# Fitting a minibinder to a bacteriocin-protection protein

How does a small helical protein grip a surface crowded with arginine and lysine? This site, on a bacteriocin-protection protein from the Terrabacteria group, mixes those positive charges with small polar groups and scattered hydrophobic side chains. Any polar group buried against it gives up water and needs a partner in return.

All structures and binding effects here are calculated, with no measurement behind them.

Target sequence: MMVFTDAASWRDWLAEHHDSATEVWLVLAKKGAPGLTYEQALQEALCYGWIDGLTRRRDDSAYTQRYTPRRPKSPWSPRNLARAELLRKEGRMRPAGQLALDRAA

Starting binder, 88 residues: NEVEEFYKEIKEAAKNLEEEGELEYINNSVDTWNLKALYLEELKKKGIDVSKGVKIALDAHKKMEKKIEDPKLKKDVQEDIKKLEKLQ

A model of the two together, with the target as the first chain:
């Protein structure tokens, strides 16, 4: 279980660990609460070839969600394909994320 | 095995969706449930009996459809419902 206060700290963890770690459970802030949001967490994960998965209830301000490396054959939802295109256009996509997209093609 | 892991996850995801009624949580679940529907379709193409998984996914999608207010998200859920009904 890991708590990141912002997108930058989550991104720094991914930069160091995306190719060696197998799983992390993030604490995500619900609307109006402080902390890392779902959209922030997912966008950074996609940059490094990671994907969100199972969610669990925690309390009124936060929940937890499992993040893992994408499997080579995992399908991409239309919404995640759109996110990936925006990340690419913004120059945020990292080599690991681009590789995950290429493998799904 | 991979199919057994999928069934464990879909059952837990359905339970969590039932217990968590917050609209933001439900909206953020639409993509993961879309992927589950896509995987069930692939399993059926391989000749695997998906009837239990389809029932779980269909029930979850109908609950999400009732709560979702965003028209674009609701349409995505409705398309998954149609796909799952074809798998029955």
């Amino acid at each position: 279980m890991m708590v990141f206060t912002d997108a930058a700290s989550w991104r720094d963890w991914l930069a160091e660990h995306h190719d060696s770690a197998t799983e992390v459970w993030l604490v995500l802030a619900k609307k109006g609460a402080p902390g890392l949001t779902y959209e922030q967490a997912l966008q950074e994960a996609l940059c490094y070839g990671w994907i969100d998965g199972l969610t669990r209830r925690r309390d009124d301000s936060a929940y937890t969600q499992r993040y893992t490396p994408r499997r080579p054959k995992s399908p991409w939802s239309p919404r995640n394909l759109a996110r990936a295109e925006l990340l690419r256009k913004e120059g945020r996509m990292r080599p690991a994320g681009q590789l995950a997209l290429d493998r799904a093609a | 095995n991979e199919v057994e892991e999928f069934y464990k996850e879909i059952k837990e995801a359905a339970k969590n969706l039932e217990e968590e009624g917050e609209l933001e949580y439900i909206n953020n679940s639409v993509d993961t449930w879309n992927l589950k529907a896509l995987y069930l379709e692939e399993l059926k193409k391989k000749g695997i009996d998906v009837s239990k998984g389809v029932k779980i996914a269909l029930d979850a999608h109908k609950k999400m459809e009732k709560k979702i207010e965003d028209p674009k998200l609701k349409k995505d859920v409705q398309e998954d419902i149609k796909k799952l009904e074809k798998l029955q």

Each candidate carries one or two swaps in the binder and is compared with the reference, the best design up to that point.

## E20R and D76N

What follows if E20 on helix 1, salt-bridged to target K30 and R57, becomes arginine while D76 on helix 4, grazing target R79, becomes asparagine?

The pair is predicted to impair binding, and no reliable bound structure emerges. Both swaps remove negative charge near basic residues, a plausible cause, though their shares cannot be separated.

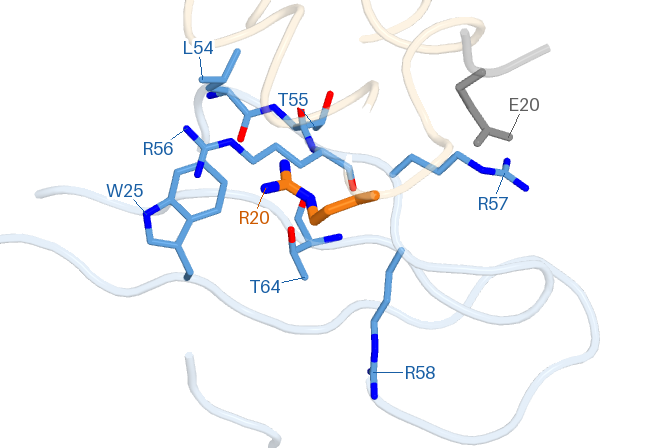
E20R is overlaid on the reference pose near target T55, R56 and R57, with the old side chain gray, the new one orange and target residues blue. Only one of the repeated predictions is pictured each time, with dashes for its possible hydrogen bonds; the text counts only contacts that most of the models share.

## A13I

A13 on binder helix 1 only brushes target L54. How does the larger isoleucine fare?

The calculation disfavors it and leaves the binder's placement uncertain. There may be too little room for a branched side chain.

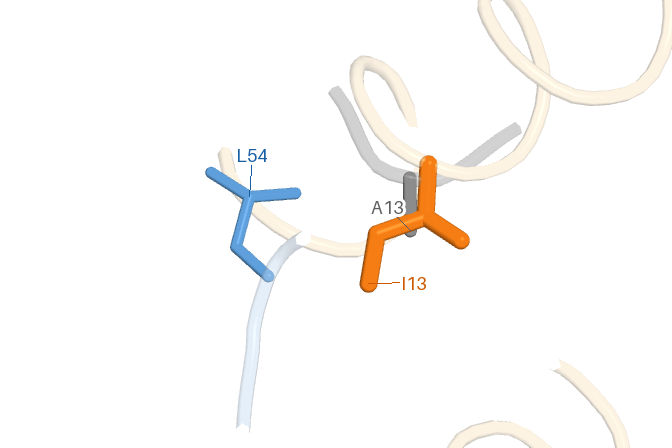
A13I is shown beside target L54.

## E12G

What does glycine do in place of binder E12, which rests on target L54 and forms a salt bridge with R56?

The swap is expected to hurt. The complex cannot be modelled with confidence, but glycine has no side chain for either contact and may also loosen helix 1.

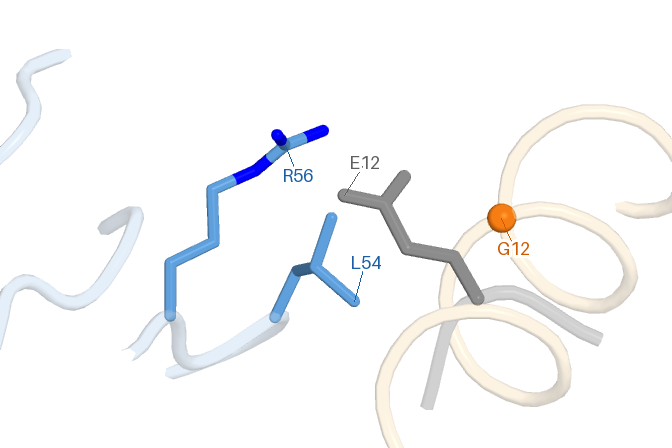
E12G appears with target L54 and R56.

## L73W

L73 on binder helix 4 lies against target R79. What happens with tryptophan there?

The predicted effect is negative, so the starting design remains the reference. The bulky ring may crowd the arginine, although the resulting geometry is too doubtful to confirm this.

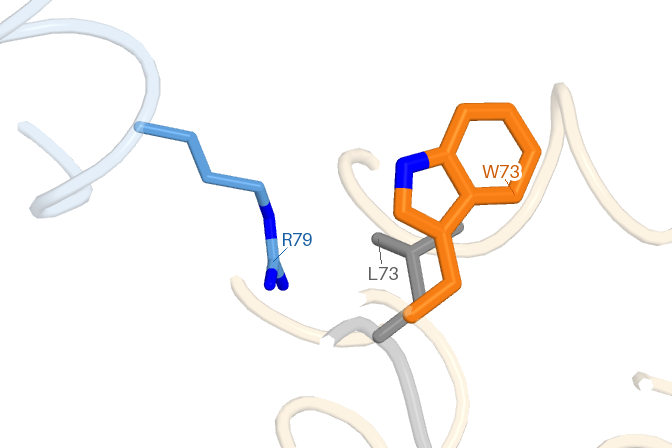
L73W is shown next to target R79.

## D31N

D31 on binder helix 2 leans on target R79 and pairs its charge with R79 and R83. How does neutral asparagine compare?

The modelled interaction gets stronger, and this candidate becomes the reference. N31 hydrogen-bonds to target D52, S77 and N80, while binder T32 gains contact with D52 and binder N34 with S77. An amide can donate a hydrogen bond to D52, which aspartate would repel, and that may outweigh the lost salt bridges here.

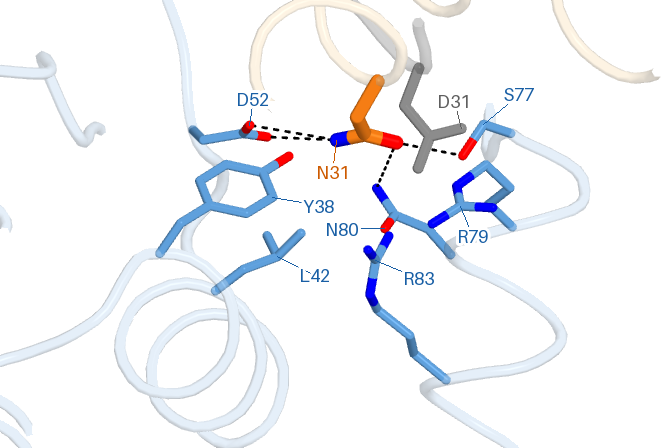
D31N is shown among target D52, S77, R79, N80 and R83.

## E20R

Binder E20 now lies along target R57 and forms a salt bridge with it. What does arginine do as the only swap?

It is strongly disfavored by the calculation, which finds no convincing way to seat the binder. The likely reason is that an attraction becomes a repulsion between two arginines.

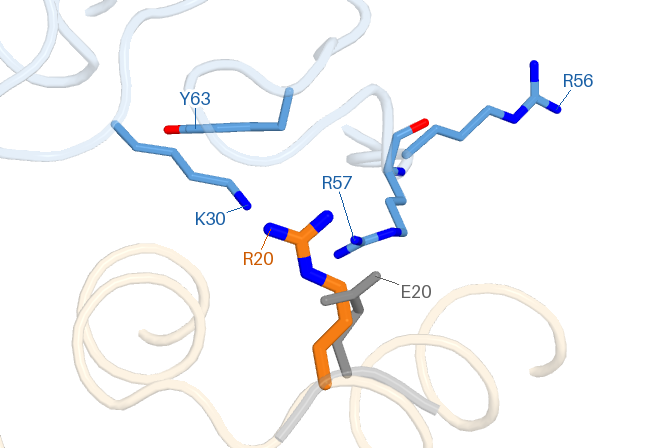
E20R appears with target K30, R56, R57 and Y63.

## E24G and N28P

On binder helix 2, E24 touches target K30 and K31 and hydrogen-bonds to the K31 backbone. Binder N28 sits against target Y38 and hydrogen-bonds to Y63. What if they become glycine and proline, respectively?

Together they are predicted to impair binding severely, and the bound arrangement is unresolved. Both replacements remove polar side chains and tend to destabilize helices, so either could be responsible.

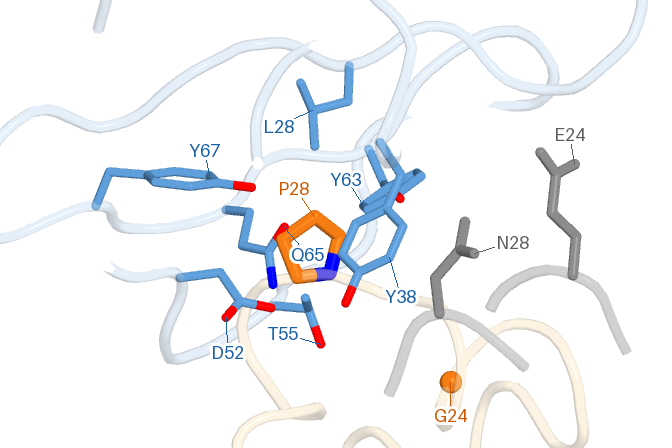
E24G and N28P are overlaid on the reference pose near target Y38, T55 and Y63.

## E9D

E9 on binder helix 1 contacts target L54. Does shortening it to aspartate matter?

Predicted binding is essentially unchanged, and the reference keeps E9. D9 forms a salt bridge with target R66 in place of the L54 contact, apparently an even trade.

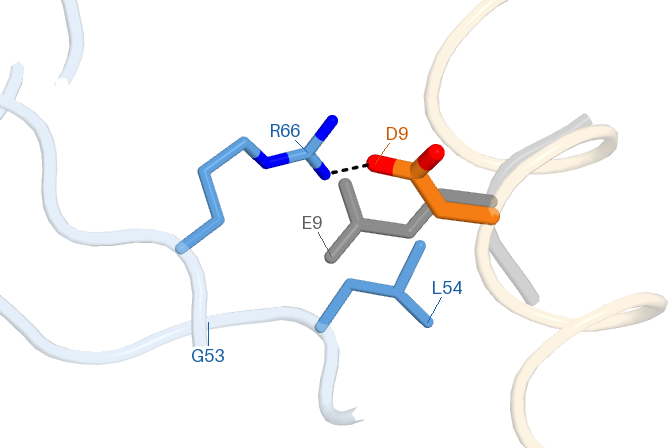
E9D is shown with target G53, L54 and R66.

## E9W and N31T

What comes of tryptophan replacing binder E9, against target L54, and threonine replacing binder N31, hydrogen-bonded to target D52, S77 and N80?

The predicted effect is strongly negative, with no trustworthy model of the new contacts. Threonine may fail to reach the amide's partners, or tryptophan may be too large.

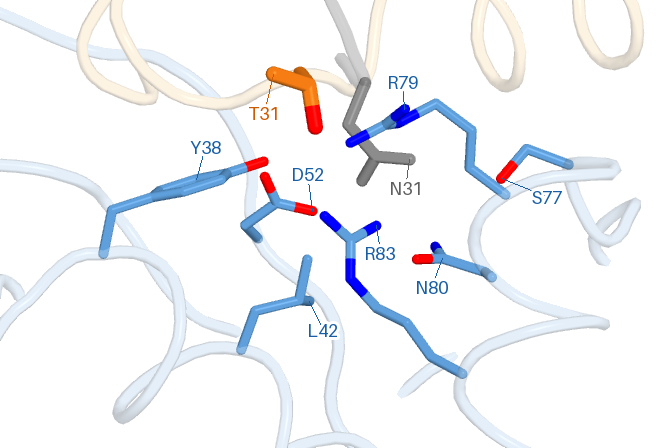
N31T is overlaid on the reference pose near target D52, S77 and N80.

## Y25M

Y25 on binder helix 2 presses against target T55 and hydrogen-bonds to its side chain and backbone. How does methionine fare?

It is expected to help, and the swap is carried forward. M25 gives up the hydrogen bonds and settles against target Y63. A flexible nonpolar chain may fit beside that ring better than a rigid tyrosine does.

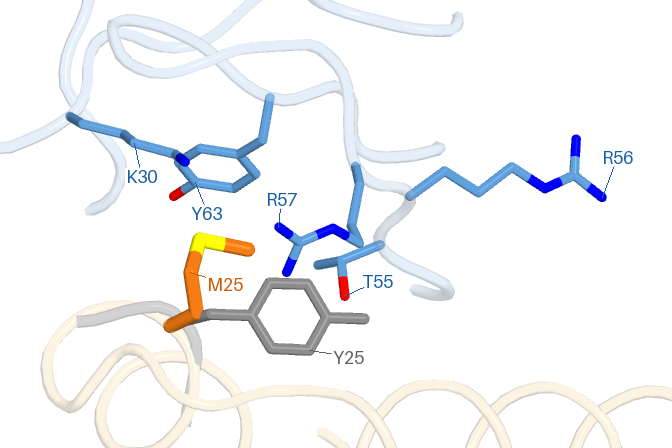
Y25M appears with target T55, R57 and Y63.

## N31D and L35E

Binder N31 hydrogen-bonds to target D52, S77 and N80, and binder L35, a helical turn away, touches target I51 and S77. What if the first returns to aspartate and the second becomes glutamate?

The modelled interaction gets much stronger, making this the new reference. D31 regains its salt bridges with target R79 and R83 and lies against S77 and R79. E35 forms a salt bridge with target R70, nestles against P75, W76 and S77, and hydrogen-bonds to N80 and the S77 backbone.

Elsewhere, binder E9 pairs with target R71, and binder N16 and E20 meet target L54 and R56, respectively. Binder T32 loses its packing with target G53, as does binder D76 with target R79.

Since asparagine is favored at position 31 alongside L35, the preference there may depend on its neighbor, or E35 may simply outweigh a cost of D31.

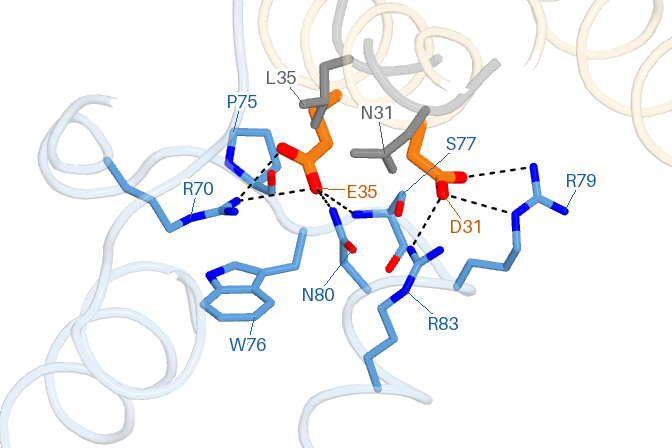
N31D and L35E are shown with target R70, P75, W76, S77, R79, N80 and R83.

## E9V and Y39N

What happens when valine replaces binder E9, paired with target R71, and asparagine replaces Y39 of binder helix 2, resting on target P75?

This candidate is expected to hurt binding badly and yields no dependable complex. Valine cannot form a salt bridge, and asparagine offers proline no aromatic face. Either loss might explain the result.

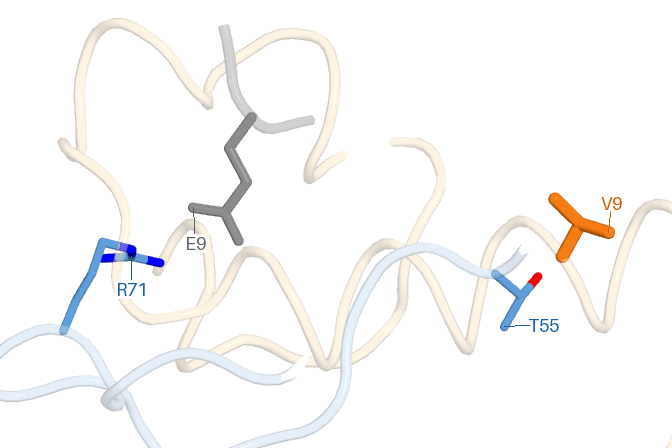
E9V is overlaid on the reference pose near target T55 and R71.

## E22D and N27D

E22, in a binder loop, forms salt bridges with target K30 and R57 and lies along the latter. N27 on helix 2 has no lasting target contact. What does aspartate at both positions do?

The modelled interaction gets weaker. D22 keeps only the K30 bridge, and D27 still has no steady partner. Binder N16 loses its packing with target L54, and binder E20 its contacts with target R56 and the R57 backbone, although binder E2 and E9 now touch target R71 and L54, respectively. The shorter reach of D22 may shift helix 1, but an effect of D27 cannot be excluded.

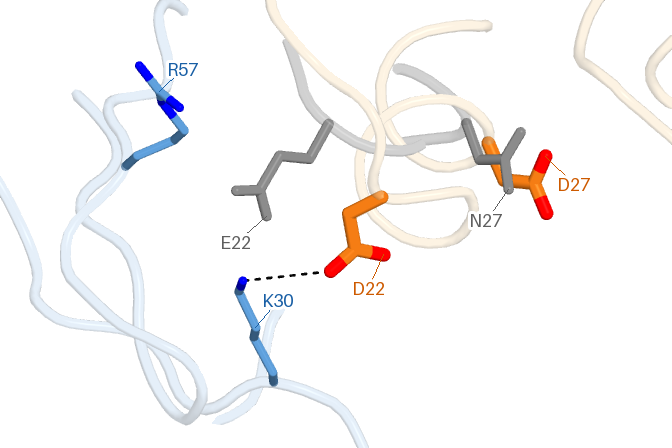
E22D and N27D appear with target K30 and R57.

## N28H

Binder N28 sits against target Y38 and hydrogen-bonds to it through its own backbone. How does histidine compare?

The calculation has no real preference, and N28 stays. H28 makes both contacts too, which probably explains the tie.

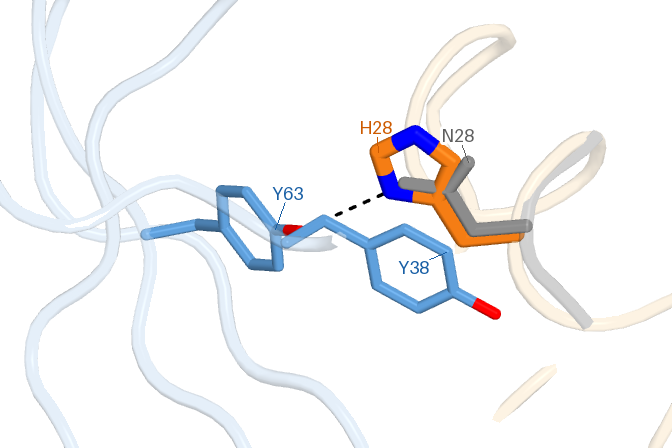
N28H is shown beside target Y38 and Y63.

## E12D and D76N

Binder E12 now touches target L54 and pairs with R66, while binder D76 pairs with target R79. What if they become aspartate and asparagine, respectively?

The predicted effect is roughly neutral, and neither swap is kept. Both salt bridges vanish, leaving D12 just grazing L54 and N76 just grazing R79. These bridges seem to contribute little, perhaps because water competes for the charges.

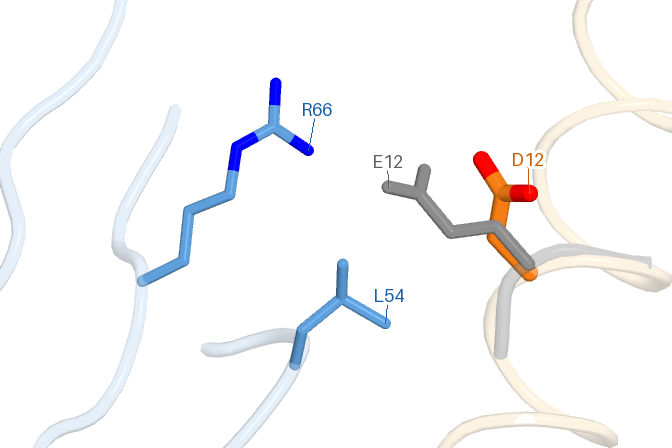
E12D appears with target L54 and R66.

## E35M

Binder E35 pairs with target R70, lies against P75, W76 and S77, and hydrogen-bonds to N80 and the S77 backbone. What does methionine, similar in length but uncharged, do there?

It is predicted to impair binding greatly. M35 touches target I51 instead, and binder N16 and E20 lose contacts with target L54, R56 and R57. Leucine also touches I51, which suggests that nonpolar packing here is a poor substitute for the carboxylate's network.

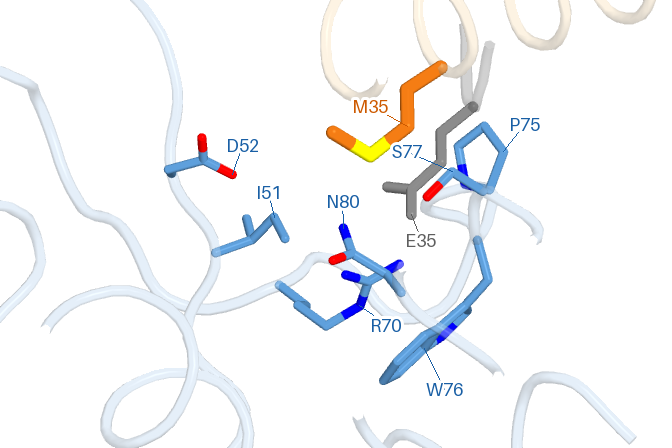
E35M is shown among target I51, R70, P75, W76, S77 and N80.

## Y25M and L35E together

The best design overall is the reference established by N31D and L35E. With position 31 back to aspartate, it differs from the start only by Y25M and L35E. Its predicted binding is far stronger than the start's, and its interface is modelled with confidence.

Final sequence: NEVEEFYKEIKEAAKNLEEEGELEMINNSVDTWNEKALYLEELKKKGIDVSKGVKIALDAHKKMEKKIEDPKLKKDVQEDIKKLEKLQ

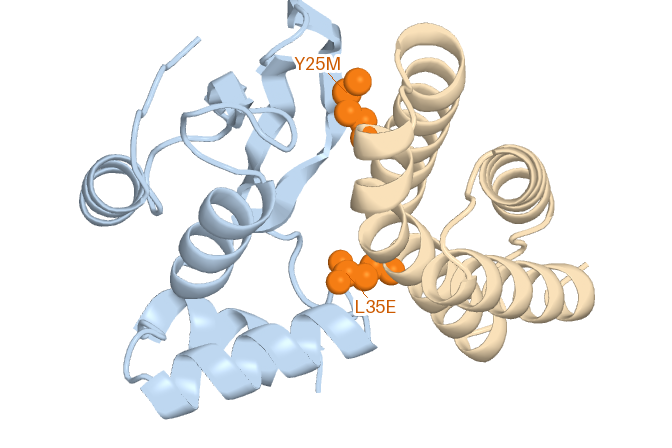
The whole final complex shows the target in pale blue and the binder in pale orange, with the changed side chains M25 and E35 as orange spheres.

## What this target wants from a binder

The predictions favor an interface built around binder helix 2. The clearest preference is glutamate at position 35, engaging target R70, the P75–S77 loop and N80. Methionine is favored over tyrosine at position 25, beside target T55 and Y63. Position 31 takes aspartate, facing target R79 and R83, in the best design, while asparagine is preferred when position 35 is leucine.

On helix 1 and the following loop, the calculations favor a small residue at 13, glutamate over arginine at 20 and, less certainly, the reach of glutamate at 22. They tolerate aspartate at 9, histidine at 28, and E12D with D76N, so not every salt bridge appears essential.

They disfavor positive charge facing target R57, glycine at binder position 12, added bulk at 13 or 73, and a nonpolar chain at 35. The pairs E24G with N28P, E9W with N31T, and E9V with Y39N are also predicted to be costly, though blame within each is unsettled. Even on this basic surface, the expected value of an acid depends on exactly which partners it can reach.